Designing a small binder for a Salinisphaera MerR regulator

The target is a MerR family transcriptional regulator from Salinisphaera. Its binding site runs along a helix bearing both hydrophobic and charged side chains, and takes in the neighboring loop and the end of the preceding helix.

Target sequence: MSDIHAPSLVCEHLPGDHTVSLGQLARACDMHAEWIIELVEHGVIEPAARHRGPQDVTVWYFSTTHLVRARRAARLHRDLAVNTPGLALALELMDEITTLRAELDATRERTPPASARD

The binder, a 64-residue miniprotein, starts as: SEEEAIKALLEEYVRDLGELRRIAGRRSKAVRRPQRKLAILLRAFYDAGVIDRSDMEEILARIR

Modelled complex:
């Protein structure tokens, strides 16, 4: 039992590290675990994977970053109402929005308003 | 609806892209990557039937 459930061993070597189980993630998204698995299979979230026990069972460890992304995907899934190609494209668009916002914020920091000195 | 949700996300991207173009300059390398990505995604959403041709062309014209 303790050998299979060892997320604390992963968390203990990184101070401030937040680990979310597959079940907690699914519950937080109000989705079945199978839907979370689809996100992983499509590369939307990439959890840490460890093989444990004599049967080499794969155990996934998710972070709060994965939780935020999964919850956004769950919102789009509900609002989009079923179109799988549209859902996959929407998730890619969300990634690009995040990337562009970061690039914009970095550019703004290099170009402070000069009028503020006056 | 799916179309409304996607258009809202696209609008957010276009707004941020417009601001980046204004600050960094329209010919900046920083602008070319997100402009190209937007064009690719617009085509993909159109091909998937999520937005129509006029929606795609209208957004493309706004980032000229």
């Amino acid at each position: 039992m303790s050998d299979i459930h060892a997320p604390s061993l992963v968390c203990e070597h990184l101070p401030g590290d937040h680990t979310v189980s597959l079940g907690q993630l699914a519950r937080a998204c109000d989705m079945h675990a199978e839907w979370i698995i689809e996100l992983v299979e499509h590369g939307v979230i990439e959890p840490a994977a460890r093989h444990r026990g004599p049967q080499d069972v794969t155990v996934w460890y998710f972070s709060t970053t994965h939780l935020v992304r999964a919850r956004r995907a769950a919102r789009l899934h509900r609002d989009l109402a079923v179109n799988t190609p549209g859902l996959a494209l929407a998730l890619e668009l969300m990634d690009e929005i995040t990337t562009l916002r970061a690039e914009l914020d970095a550019t703004r920091e290099r170009t402070p308003p000069a009028s503020a000195r006056d | 609806s799916e179309e409304e949700a996607i258009k809202a996300l696209l609008e957010e991207y276009v707004r941020d892209l417009g601001e980046l173009r204004r600050i960094a300059g329209r010919r900046s390398k920083a602008v070319r990557r997100p402009q190209r990505k937007l064009a690719i995604l617009l085509r993909a959403f159109y091909d998937a039937g999520v937005i129509d041709r006029s929606d795609m062309e209208e957004i493309l014209a706004r980032i000229r």

All structures and binding outcomes here are computed, not measured. Each mutant is made from the working design, meaning the best so far. Residues numbered 76 or higher are the target's, and the others named are the binder's.

The first mutant carries A5Y and A24L in the binder's first helix, where A5 rests on the target's L80 and A24 grazes T107. Would these swaps compromise the binder's hold? Probably not; the predicted hold is about the same. Y5 reaches L76 as well as L80, and L24 settles against T107, but the added contact brings no clear benefit, so the starting design stays.

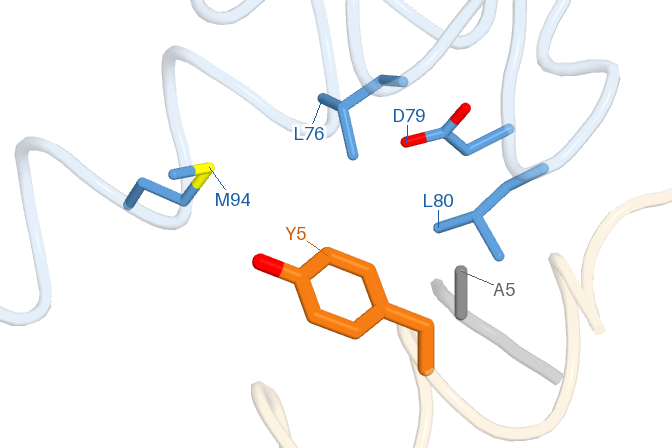
Binder swap A5Y near target L76, D79, L80 and M94, with the old side chain gray, the new one orange and target residues blue. These views use one predicted model apiece and draw its polar contacts as dashes; the text follows the consensus of the predictions, so the two can differ.

L10 lies against the target's L93, while R33, in the binder's second helix, forms salt bridges with E96 and E103. What do L10F and R33A mean for binding? It is predicted to be essentially unaltered. F10 still meets L93, and A33 gives up both bridges, which suggests they are dispensable here.

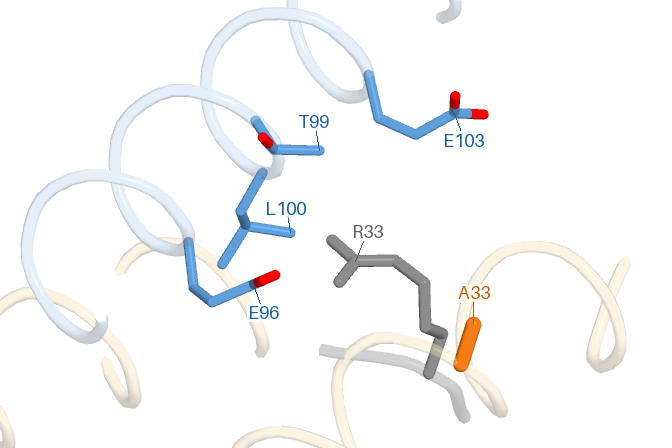
Binder swap R33A with target E96, T99, L100 and E103.

In the first helix, L9 touches the target's L93, M94 and I97, while D16 touches L100 and L104 and pairs with R101. Do L9M and D16A qualify as an improvement? They don't; predicted binding is flat. M9 loses I97 and A16 retains only L100, while the binder's E2 gains a hydrogen bond to the N83 backbone, perhaps compensating.

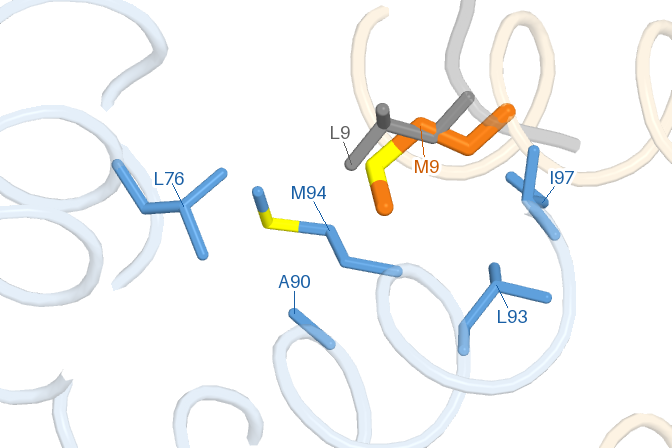
Binder swap L9M with target L76, A90, L93, M94 and I97.

Near the binder's amino terminus, E2 brushes the target's L80, N83 and G86, and A5 sits on L80. Do E2Q and A5V help or hurt? Neither, by the prediction. Q2 leans on V82 and V5 stays on L80, apparently too modest a change to matter.

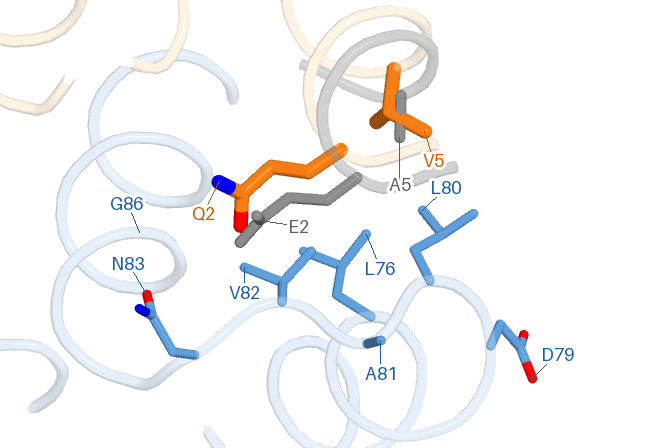
Binder swaps E2Q and A5V with target L76, L80, V82, N83 and G86.

L20V shortens a leucine lying on the target's L104 and T107, and R33K replaces the arginine paired with E96 and E103. What happens to affinity? Predicted affinity falls sharply. V20 no longer reaches T107, and K33 finds no lasting partner. Since the mutant containing R33A tolerates losing those bridges, the smaller side chain at 20 is the likelier cause, though neither swap is tested alone.

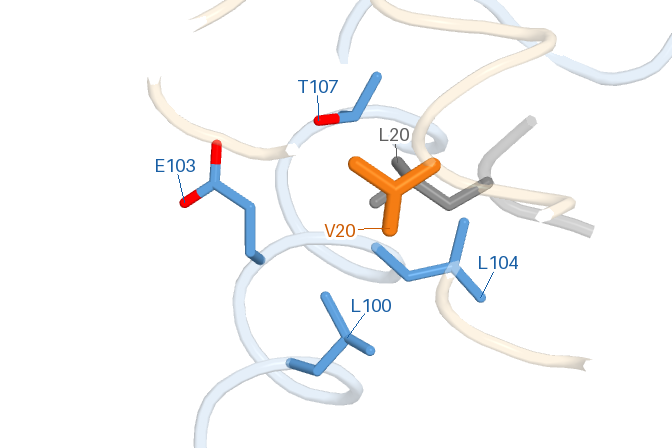
Binder swap L20V with target L100, E103, L104 and T107.

E19 touches the target's L104 and pairs with R108, while F45, in the second helix, covers L89, A90 and L93. Would E19I and F45Y loosen the hold? Yes, severely, according to the prediction. The binder cannot be placed reliably, so its new contacts are unknown. Isoleucine cannot form a salt bridge, and tyrosine may push a hydroxyl into a hydrophobic patch; either could be responsible.

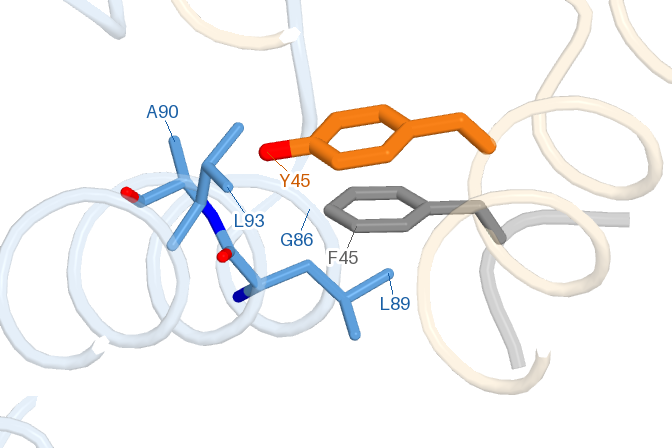
Binder swap F45Y with target G86, L89, A90 and L93.

S1G alters the binder's tip, which has no stable partner, and L9A trims the leucine spanning the target's L93, M94 and I97. What is the consequence for binding? It is predicted to weaken. G1 only skims L80, A9 keeps just L93, and the binder's Y13 loses its own L93 contact. Given that methionine is tolerated at 9, lost hydrophobic bulk is a plausible explanation.

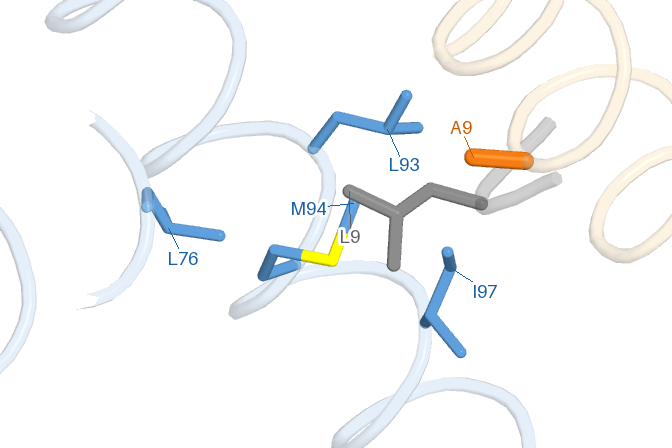
Binder swap L9A with target L76, L93, M94 and I97.

Y13 lies centrally against the target's L93, E96, I97 and L100, and L41, in the second helix, meets E92 and L93. If only gains are kept, do Y13F and L41M earn a place? No; computed binding is level. F13 keeps the same partners, suggesting the hydroxyl is unnecessary, and M41 touches L93 and E96.

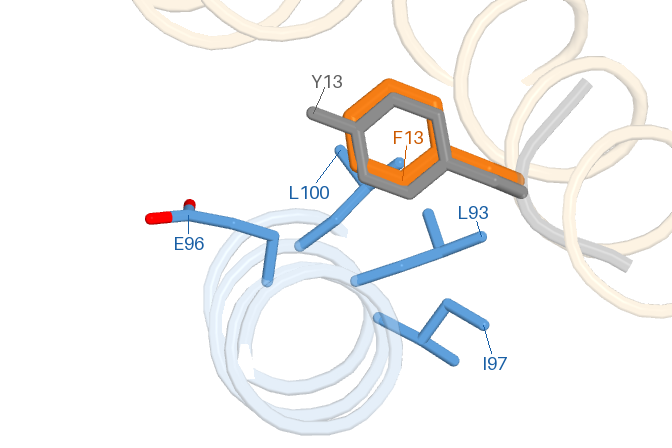
Binder swap Y13F with target L93, E96, I97 and L100.

E19Q removes the charge paired with the target's R108, and L41E introduces one where leucine touches E92 and L93. Is this helpful or harmful? The prediction shows little difference. Q19 stays on L104 and hydrogen bonds to R108, possibly standing in for the bridge. E41 sits near the like-charged E92, and the contacts don't explain why this is tolerated.

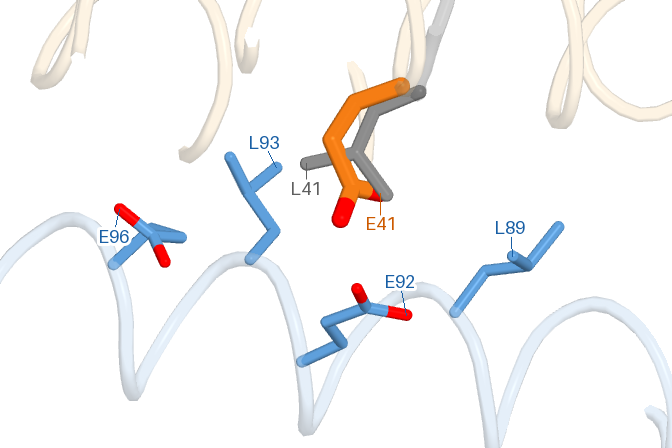
Binder swap L41E with target L89, E92, L93 and E96.

Still on the starting design, A5F enlarges the residue on the target's L80, and I6L reshapes the one on A90. How does affinity respond? Predicted affinity rises, and this mutant becomes the working design. F5 spans L76 and L80, L6 keeps A90, and the binder's L9 now reaches A90 too. A snugger hydrophobic fit may explain it, but tyrosine at 5 reaches the same leucines without a gain, so the ring alone cannot take the credit.

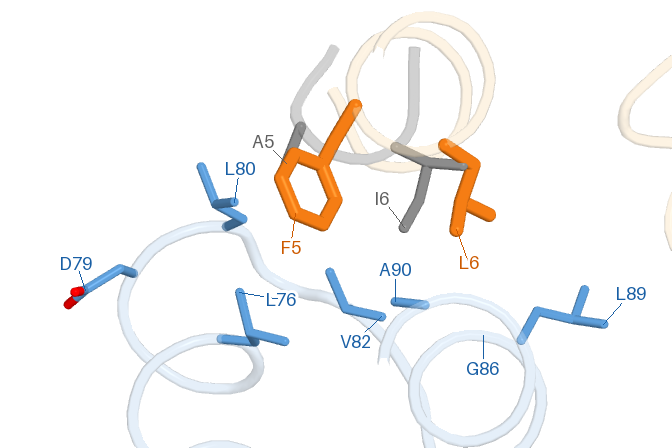
Binder swaps I6L and A5F with target L76, L80, V82, L89 and A90.

L6 now rests on the target's A90, while E12 touches I97 and pairs with R101. Would L6M and E12I weaken the grip? That is unlikely; the modelled grip hardly changes. M6 adds L89, and I12 keeps I97 without the bridge. The effects may be small or may cancel.

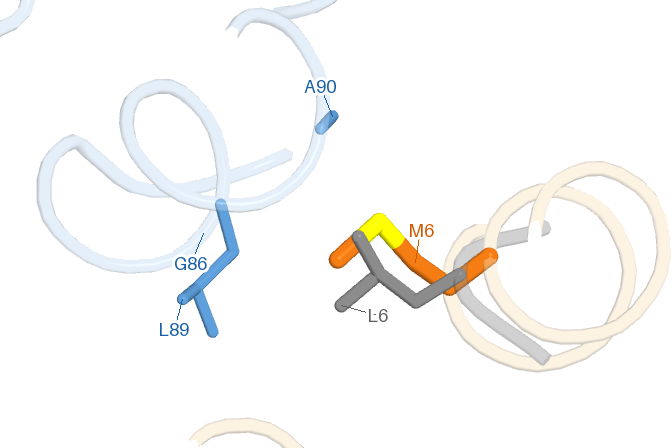
Binder swap L6M with target G86, L89 and A90.

E2 now leans on the target's V82, and D16 still meets L100, L104 and R101. What follows from E2T and D16M? Binding is expected to stay much the same. T2 hydrogen bonds to N83, and M16 lies across I97, L100, R101 and L104, perhaps only repaying the lost salt bridge to R101.

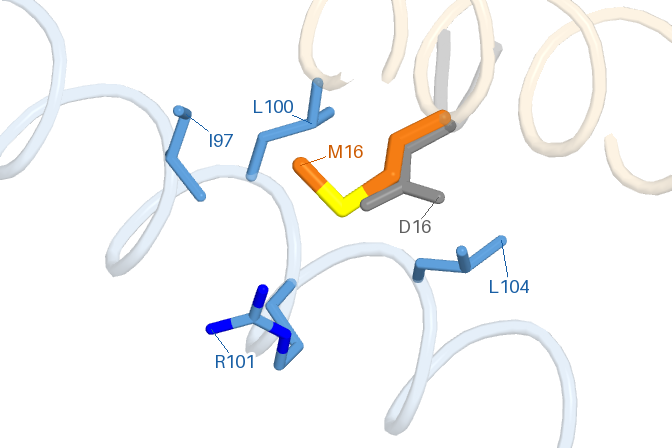
Binder swap D16M with target I97, L100, R101 and L104.

F5G removes the ring on the target's L76 and L80, and L17R replaces a leucine at the fringe of L100. Does this pair count as progress? No; predicted binding drops steeply. R17 rests on L100, but G5 has no stable contact, and the binder's L9, L20 and I23 each lose a partner. Glycine may both empty the patch and destabilize the helix, although the new arginine could share the blame.

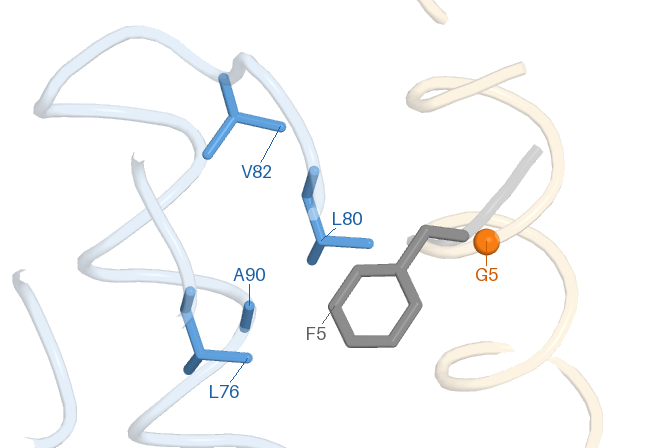
Binder swap F5G with target L76, L80, V82 and A90.

D16A removes the aspartate that touches the target's L100 and L104 and pairs with R101, while A44K lengthens a second-helix residue just within reach of L89. Do they help or hurt? They are predicted to help, and both join the working design. A16 keeps L100, and K44 lies along L89 and forms a salt bridge with E92. Lysine's hydrocarbon stem and charged tip suit that mixed surface. D16A brings no gain alongside L9M, which points toward K44 without proving it.

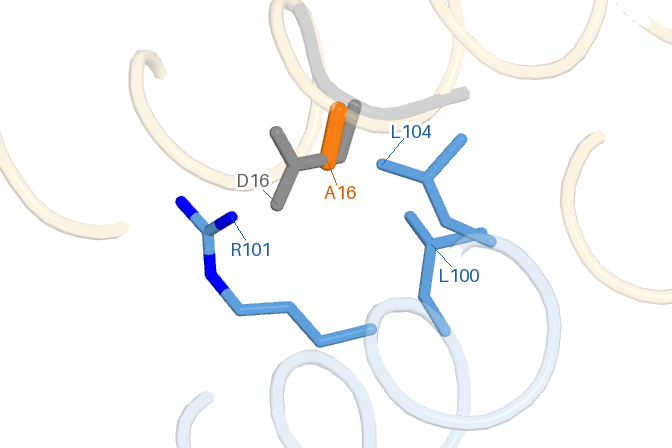
Binder swap D16A with target L100, R101 and L104.

E12 touches the target's I97 and pairs with R101, and A24 grazes T107. Where does affinity go with E12D and A24E? It holds steady in the prediction. D12 keeps its bridge, and E24 hydrogen bonds to T107 and pairs with R110, while the binder's K37 loses its bridge to E92. Competition from water may limit what the new polar contacts are worth.

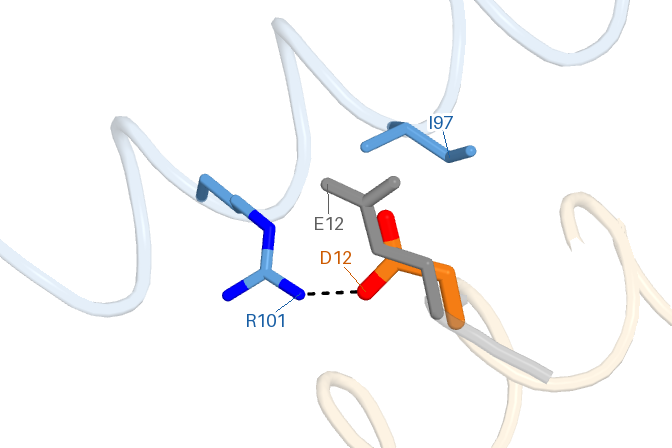
Binder swap E12D with target I97 and R101.

E2S shortens the residue on the target's V82, and Y13H changes the ring amid L93, E96, I97 and L100. Would the hold suffer? Yes, it is predicted to loosen. Both new residues keep the same partners, so their contacts don't explain the loss. Histidine is smaller than tyrosine and more polar than phenylalanine, and may suit this largely hydrophobic spot less well.

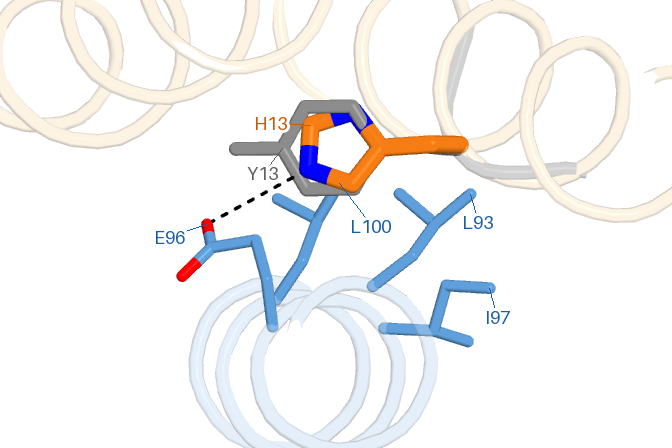
Binder swap Y13H with target L93, E96, I97 and L100.

E12D again shortens the acid beside the target's I97 and R101, now with L41F, where leucine touches E92. What is the effect on binding? Very little is predicted. D12 retains its bridge and F41 spreads over E92, L93 and E96, but the binder's K37 loses its bridge to E92, possibly offsetting the extra contact.

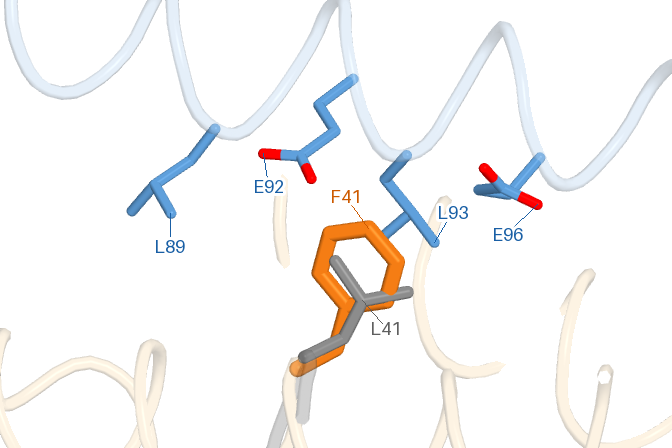
Binder swap L41F with target L89, E92, L93 and E96.

The best design overall carries A5F, I6L, D16A and A44K. It is predicted to bind far better than the start, with a confidently modelled interface.

Final sequence: SEEEFLKALLEEYVRALGELRRIAGRRSKAVRRPQRKLAILLRKFYDAGVIDRSDMEEILARIR

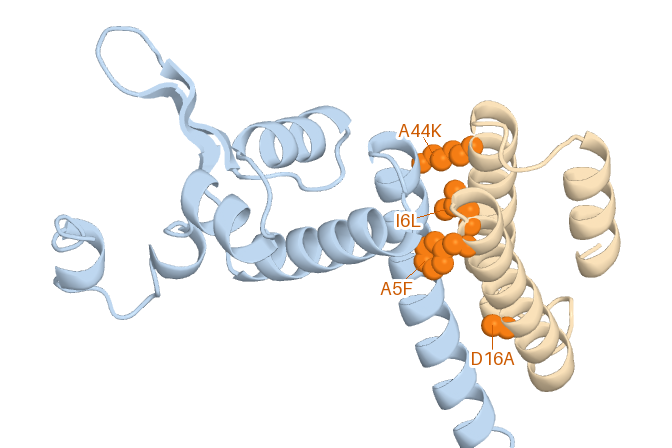
The final complex, with the target pale blue, the binder pale orange and side chains that differ from the start as orange spheres.

For this target, the predictions favor a hydrophobic stripe along the binder's first helix: phenylalanine at 5 over L76 and L80, leucine or methionine at 6 and 9 around A90 to M94, tyrosine or phenylalanine at 13 between L93 and L100, and leucine at 20 against L104 and T107. On the second helix, they favor keeping F45 over L89 and L93, with lysine at 44 reaching E92, accompanied by alanine at 16 on the first. At 19, glutamate or glutamine preserves a polar link to R108.

Binder positions 12, 24 and 41 appear permissive, and extra contacts there do not reliably improve predicted binding. The predictions argue against shrinking 5, 9 or 20, placing histidine at 13, or combining isoleucine at 19 with tyrosine at 45, bearing in mind that each warning comes from swaps made in pairs.